Researcher: The target is a NIPSNAP family protein from a Chloroflexota bacterium.

Target sequence: MLYELREYYTEPGLMYKLHARFRNHTLAIWDRLGIEVVGFWEELVGNNQRLTYIIRFKDMADREAKWGAFISDPEWQRVKAETEADGQFVSWVENRLMRPTDYSPLS

Starting nanobody, numbered sequentially along the chain: QVQLVESGGGLVQAEGSLRLSCLVSGDALSLYSVGWYRQAPGKQREFVARINAGGRTEYADSVRGRFTISKDNSKKTLYLQMGSLQPEDTAVYYCRLDDEGDYWGQGTQVTVSS

In silico complex, binder last:
């Protein structure tokens, strides 16, 4: 399996908008597109403007197909335009594509 | 699929200026945050500048005051106006979709000679 760790950094005070978009829209779209979620985390200690999540794919080809479908999806594009009409609330995103180690409980 | 195509790179003298362009397919430029990154030989790719869908900009400290990012949604083009260029600005410059994607252009070479 290919795991992708993504870190979303929000504008100050706007994390609630990011949570709402995931809760109300993005997760349903990912389910329709077959994008598997491992989990979402916010930091109890550290950076309160960072949301961390992990998704997974079979391999790089599966990621290219599914993530490509997501960013071109008409429902997603409408949701993104509507939710960001008064300003972007995600400042930037970092990602890492990872394979499990042989001692990892996830494989 | 979103496609990003950079142009405008070349050889320029120190203290000179250059404008890079990035053609962005579809409506992506109006929907997503887009940015410029660069990679010098032997270094990791680094952030240069970005602009969000609403026009807010952000710059790396190393280029603040010298570079200006802008876009024209009707031409589907992202720009980087680079001024006061120095040899350390020599790199391949990449256009990137910054929000939800890992989509990069193929890059354009900028070489600053003394």

Modeller: All structures and binding effects here are computed estimates, untested by experiment.

Researcher: Round one combines p.Ser33Asp in CDR1, p.Asn52His in CDR2 and p.Tyr103His in CDR3. Ser33 grazes target Gln88, Asn52 hydrogen-bonds to it, and Tyr103 contacts target Gly68 and Ile71. Do these edits make the association less stable?

Modeller: Yes, it is predicted to be far less stable. No reliable pose emerges, so the cause is unclear.

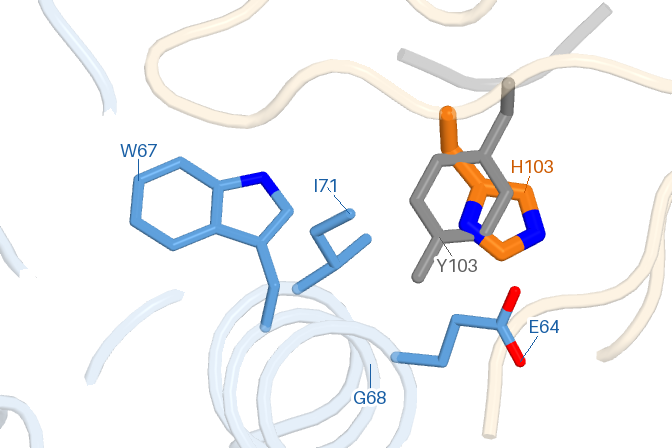
The p.Tyr103His edit, with the old side chain gray, the new one orange, and target Glu64, Trp67, Gly68 and Ile71 blue. Only one of the repeated predictions is pictured each time, with dashes for its possible hydrogen bonds; some don't hold up in repeat predictions, and the text doesn't count them.

Researcher: Tyr32 in CDR1 contacts target Ile71, Trp76 and Lys80. In CDR3, Asp99 and Glu100 form salt bridges with target Lys80 and Arg21, respectively. Good or bad for binding: p.Tyr32Lys, p.Asp99Tyr and p.Glu100Ile?

Modeller: Very bad, by prediction, with no dependable pose. Removing acids and adding a lysine probably suits this basic patch poorly.

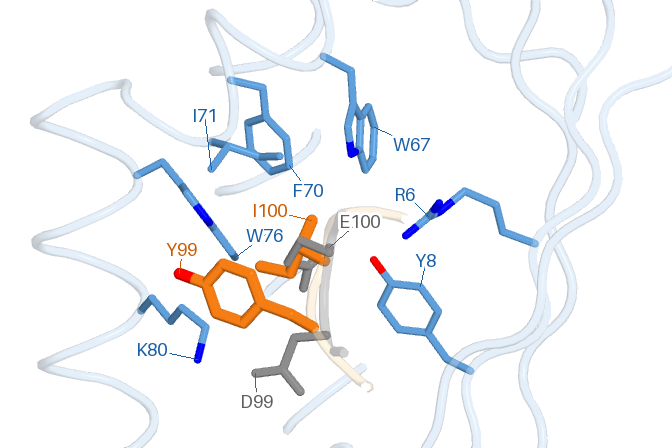
The p.Glu100Ile and p.Asp99Tyr edits, with target Arg6, Tyr8, Trp76 and Lys80.

Researcher: Leu31 in CDR1 rests against target Gln77, Arg50 in CDR2 against target Trp92, and Asp98 in CDR3 brushes target Val93. Do p.Leu31Ser, p.Arg50Lys and p.Asp98Phe make a better binder?

Modeller: No, a worse one is predicted. Its placement is uncertain, and no single edit can be blamed.

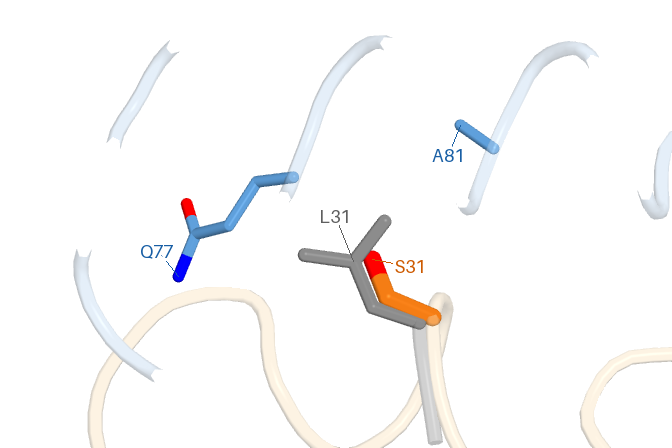
The p.Leu31Ser edit, overlaid on the earlier pose, with target Gln77 and Ala81.

Researcher: Binder Tyr32 lies against target Ile71 and Lys80, hydrogen-bonding to Trp76 and the Ile71 backbone. Does p.Tyr32Ile alone destabilize the association?

Modeller: Yes, predicted stability falls sharply, and the pose is unresolved. Isoleucine stays hydrophobic but lacks the ring and hydroxyl, suggesting that this site needs tyrosine's reach and hydrogen bonding.

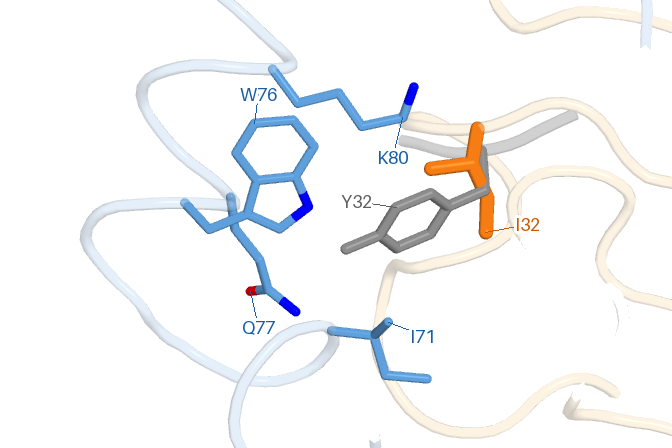
The p.Tyr32Ile edit, overlaid on the earlier pose, with target Ile71, Trp76 and Lys80.

Researcher: Is p.Leu31Ile, replacing the leucine against target Gln77, good or bad for binding?

Modeller: Good, in the prediction, and it becomes the current lead. Ile31 touches target Lys80 as well as Gln77, and binder Ser33 gains a hydrogen bond to target Gln88. Branching nearer the backbone may fit this helix surface more snugly.

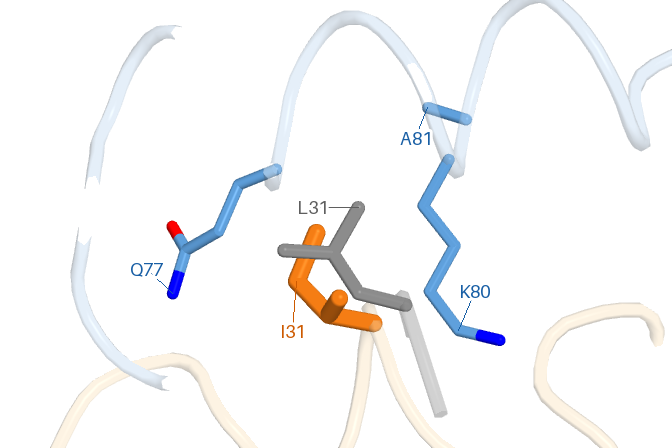
The p.Leu31Ile edit, with target Gln77, Lys80 and Ala81.

Researcher: In CDR2, Asn52 hydrogen-bonds to target Gln88, while Gly54 and Glu58 have no steady contacts. Do p.Asn52Tyr, p.Gly54Arg and p.Glu58Lys improve the binder?

Modeller: Yes, predicted binding improves, and all three join the current lead. Tyr52 lies against target Gln88 and Ser91 and hydrogen-bonds to the Ser91 backbone. Arg54 bonds to the backbone of target Ala85, while Lys58 stays free. The longer reach at 52 and 54 may outweigh the hydrogen bonds lost at target Gln88.

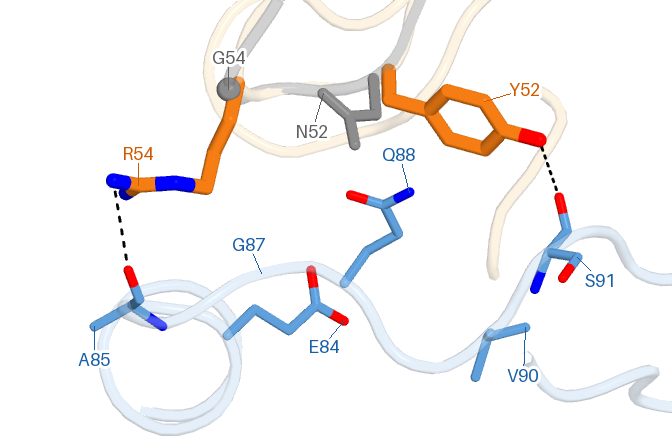
The p.Asn52Tyr and p.Gly54Arg edits, with target Ala85, Gln88 and Ser91.

Researcher: Binder Ser33 now has no steady partner. Does p.Ser33Arg make the association less stable?

Modeller: Yes, it is modelled as less stable. Arg33 hydrogen-bonds to the backbone of target Ser91, but binder Tyr52 loses its hold there, and binder Arg56 loses its salt bridge to target Glu11. In this setting, arginine may compete with the tyrosine.

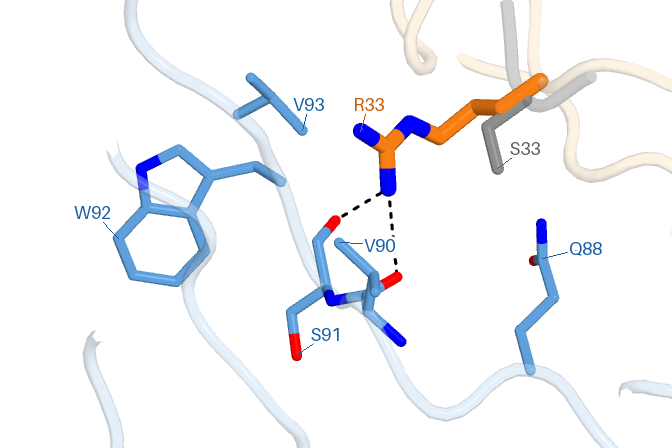
The p.Ser33Arg edit, with target Gln88, Ser91 and Trp92.

Researcher: Binder Tyr52 contacts target Gln88 and Ser91. Good or bad for binding: the reversion p.Tyr52Asn?

Modeller: Very bad, as computed. Asn52 still bonds to the target's Ser91 backbone and touches Trp92, but the packing against Gln88 and Ser91 is gone. That suggests the ring contributes much to the earlier CDR2 gain.

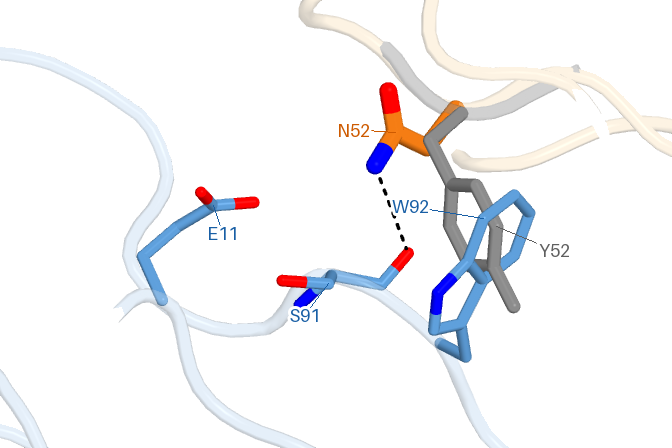
The p.Tyr52Asn edit, with the old binder overlaid on the new pose, and target Glu11, Ser91 and Trp92.

Researcher: Asp102 in CDR3 pairs with target Arg63 and hydrogen-bonds to Asn95, but sits near the target's like-charged Glu4. Does p.Asp102Tyr make a better binder?

Modeller: No, it is expected to be worse. Tyr102 rests on target Arg63 and Leu97 without those polar bonds, and binder Glu100 loses its bridge to target Arg21 and its packing against Tyr8. The added surface apparently cannot replace the charge pairing.

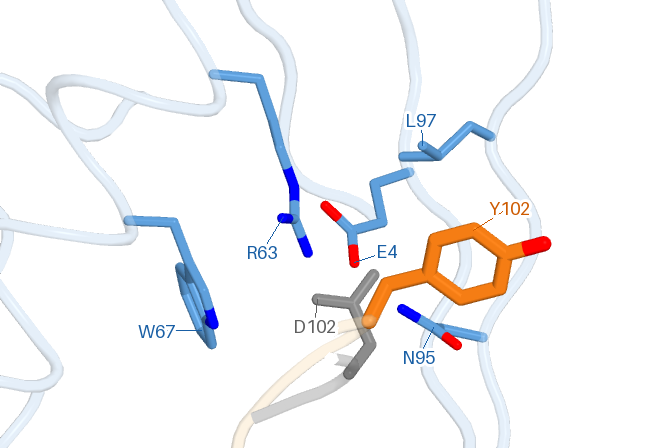
The p.Asp102Tyr edit, with target Glu4, Arg63, Asn95 and Leu97.

Researcher: Binder Ile31 touches target Gln77 and Lys80, Asp98 skims target Val93, and Asp99 pairs with Lys80. Are p.Ile31Asp, p.Asp98Gly and p.Asp99Tyr good or bad together?

Modeller: Very bad for predicted binding. Without a trustworthy pose, lost packing, a looser loop and a missing salt bridge are only possible explanations.

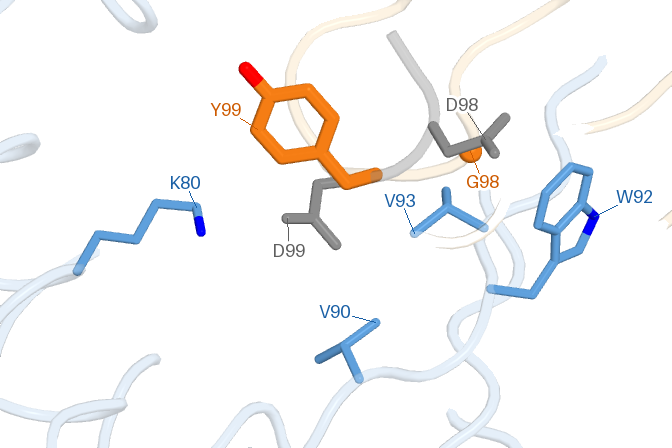
The p.Asp99Tyr and p.Asp98Gly edits, with target Lys80, Trp92 and Val93.

Researcher: Does p.Tyr32Glu, replacing the ring beside target Ile71, Trp76 and Lys80, make the association less stable?

Modeller: Yes, far less stable in the prediction, with no settled pose. Glutamate could in principle pair with Lys80, but as with isoleucine, losing tyrosine's shape and hydroxyl seems costly.

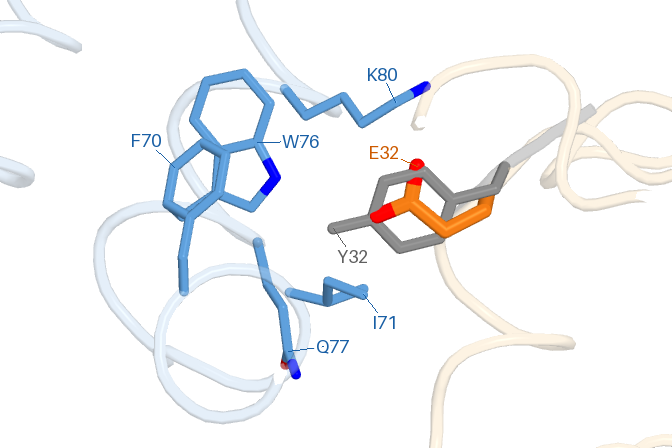
The p.Tyr32Glu edit, with target Ile71, Trp76 and Lys80.

Researcher: Arg56 in CDR2 forms a salt bridge with target Glu11. Good or bad for binding: p.Arg56Ser?

Modeller: Good, as modelled, so it enters the current lead. Ser56 hydrogen-bonds to target Gln88 instead. The old bridge may have been worth little, since immobilizing a long, charged side chain and stripping its water both carry a cost.

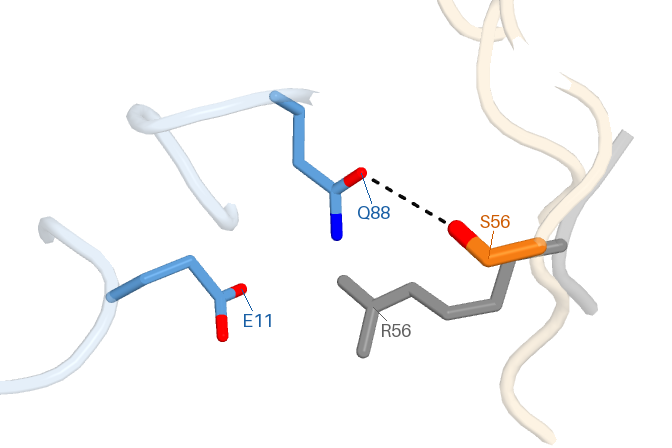
The p.Arg56Ser edit, with target Glu11 and Gln88.

Researcher: Binder Ile31 contacts target Gln77 and Lys80, Tyr52 meets target Gln88 and Ser91, and Ser56 bonds to Gln88. Do p.Ile31His, p.Tyr52Asn and p.Ser56Pro make a better binder?

Modeller: No, a far worse one is predicted. His31 keeps only Gln77, Asn52 keeps only Gln88, and Pro56 has no steady contact. Binder Arg54 shifts from target Ala85 to Glu84. Losing Tyr52 probably contributes, given its effect alone.

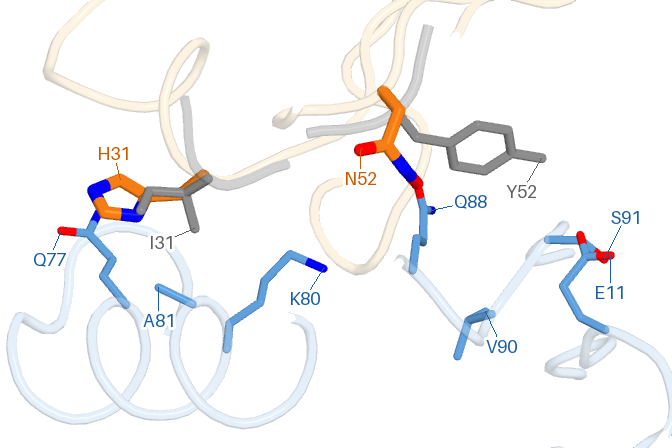
The p.Tyr52Asn and p.Ile31His edits, with target Gln77, Lys80, Gln88 and Ser91.

Researcher: Binder Arg50 grazes target Ser91 and Trp92, Asp99 pairs with target Lys80, and Asp102 touches target Asn95 near Glu4. Do p.Arg50Lys, p.Asp99Gly and p.Asp102Glu destabilize the association?

Modeller: Yes, greatly, by prediction, and no convincing pose remains. Glycine removes a salt bridge and may loosen CDR3, though the conservative edits could also matter.

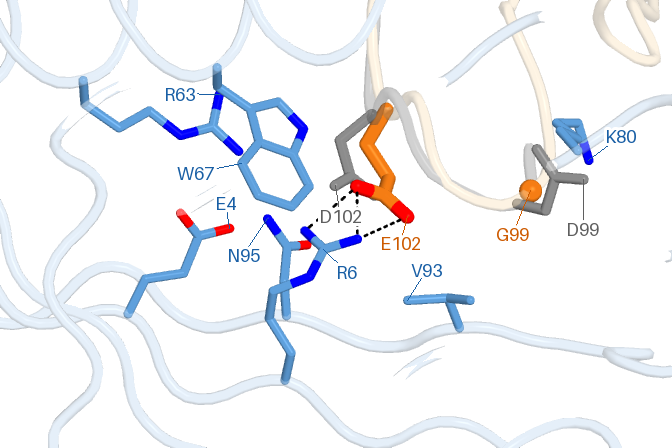
The p.Asp102Glu and p.Asp99Gly edits, with target Glu4, Arg63, Lys80 and Asn95.

Researcher: Binder Ser33 lacks a steady contact, Arg50 only skims target Ser91 and Trp92, and Asp98 just reaches target Val93. Good or bad: p.Ser33Arg, p.Arg50Thr and p.Asp98Asn?

Modeller: Good for predicted binding, and this becomes the current lead. Arg33 and Asn98 hydrogen-bond to the target backbone at Ser91 and Val93, respectively, while Arg33 and Thr50 lie against target Trp92. Binder Val2 and Tyr32 gain contacts, though Ile31, Arg54 and Ser56 lose some. Since Arg33 alone is unfavorable in an earlier lead, context seems decisive. Shrinking Arg50 may give it room and relieve repulsion, but no variant isolates that.

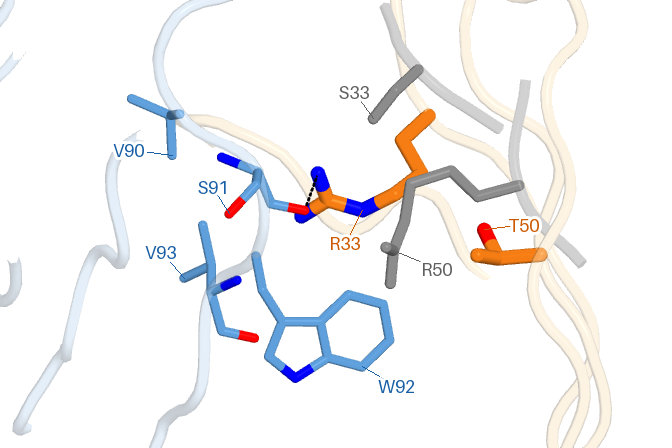
The p.Ser33Arg and p.Arg50Thr edits, with target Val90, Ser91, Trp92 and Val93.

Researcher: Binder Arg33 now holds target Ser91 and Trp92, while Asp99 and Asp102 pair with target Lys80 and Arg63. Do p.Arg33Trp, p.Asp99Thr and p.Asp102His improve the binder?

Modeller: No, it is computed to be far worse, with no reliable placement. Lost charge pairs and tryptophan's bulk are plausible causes.

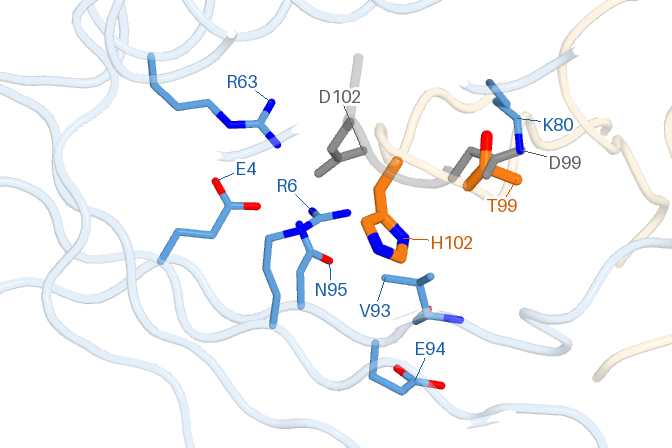
The p.Asp102His and p.Asp99Thr edits, with target Arg6, Arg63, Lys80 and Asn95.

Researcher: Binder Tyr32 nestles among target Ile71, Trp76 and Lys80. In CDR3, Arg96 bonds to target Asn95, and Tyr103 contacts target Glu64 and Gly68. Do p.Tyr32Trp, p.Arg96Val and p.Tyr103Asn make the association less stable?

Modeller: Yes, much less stable as modelled, and the pose is uncertain. That fits the sensitivity of position 32, but tryptophan's share cannot be separated out.

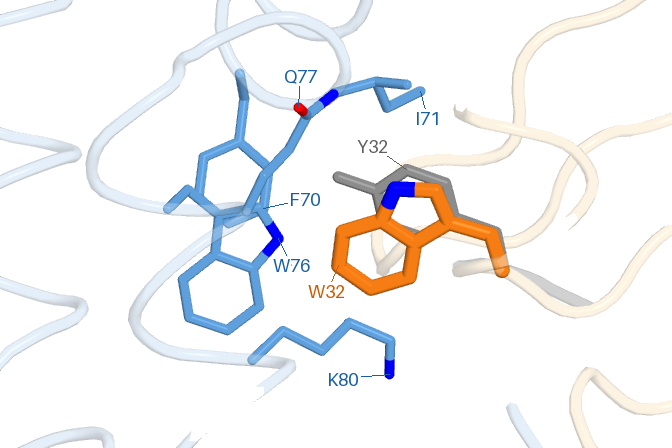
The p.Tyr32Trp edit, overlaid on the earlier pose, with target Ile71, Trp76 and Lys80.

Researcher: Binder Glu100 bridges to target Arg21 and Lys80, lies against target Tyr8 and Trp76, and bonds through its backbone to target Arg6 and Tyr8. Good or bad for binding: p.Glu100Gln?

Modeller: Very bad, in the prediction. Gln100 still touches Trp76, and its backbone bonds to target Arg6 and Trp67, but the salt bridges and Tyr8 contacts disappear. Binder Val2 and Tyr32 also lose contacts, despite gains elsewhere. Glutamine is nearly the same size, so the missing charge is the likely cause.

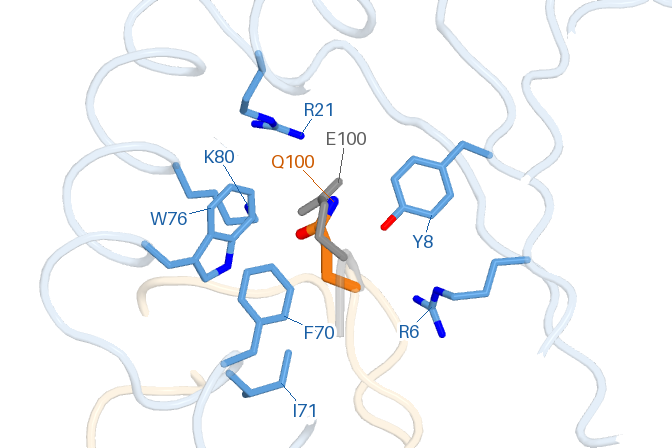
The p.Glu100Gln edit, with target Arg6, Tyr8, Arg21, Trp76 and Lys80.

Researcher: Which design is best overall?

Modeller: The lead from round fifteen, predicted to bind far better than the start, with a confidently modelled interface. It carries p.Leu31Ile, p.Ser33Arg, p.Arg50Thr, p.Asn52Tyr, p.Gly54Arg, p.Arg56Ser, p.Glu58Lys and p.Asp98Asn.

Final sequence: QVQLVESGGGLVQAEGSLRLSCLVSGDALSIYRVGWYRQAPGKQREFVATIYARGSTKYADSVRGRFTISKDNSKKTLYLQMGSLQPEDTAVYYCRLNDEGDYWGQGTQVTVSS

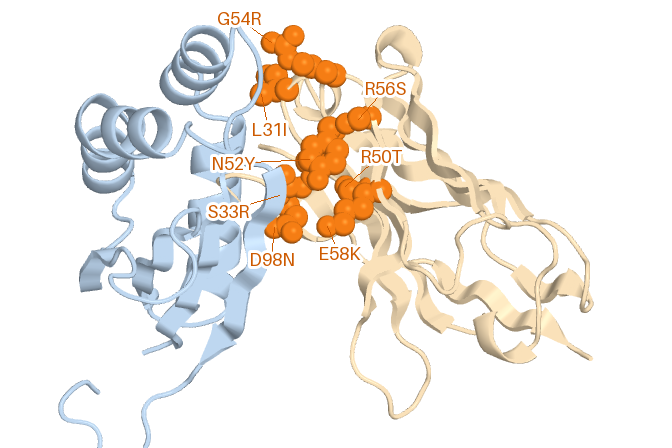
The final complex, with the target pale blue, the binder pale orange and side chains that differ from the start as orange spheres.

Researcher: What does this target want from a binder?

Modeller: The predictions favor an acidic CDR3 facing the target's basic residues. Binder Glu100, pairing with target Arg21 and Lys80, is the clearest case, followed by Asp102 against target Arg63. Binder Asp99 also looks useful, though it is only changed alongside other residues.

Against the target's helical surface from Ile71 to Lys80, they favor tyrosine at binder position 32 and a branched, hydrophobic isoleucine at 31. Along the target's loop and strand from Gln88 to Val93, they favor side chains that hydrogen-bond to the backbone or cover Trp92: the binder's aromatic Tyr52, and Arg33, Thr50 and Asn98 as a set. At 56, a small polar serine is preferred to arginine.

They argue against neutralizing the acids at binder positions 99, 100 and 102, replacing Tyr32 or Tyr52, and introducing Arg33 without accompanying changes.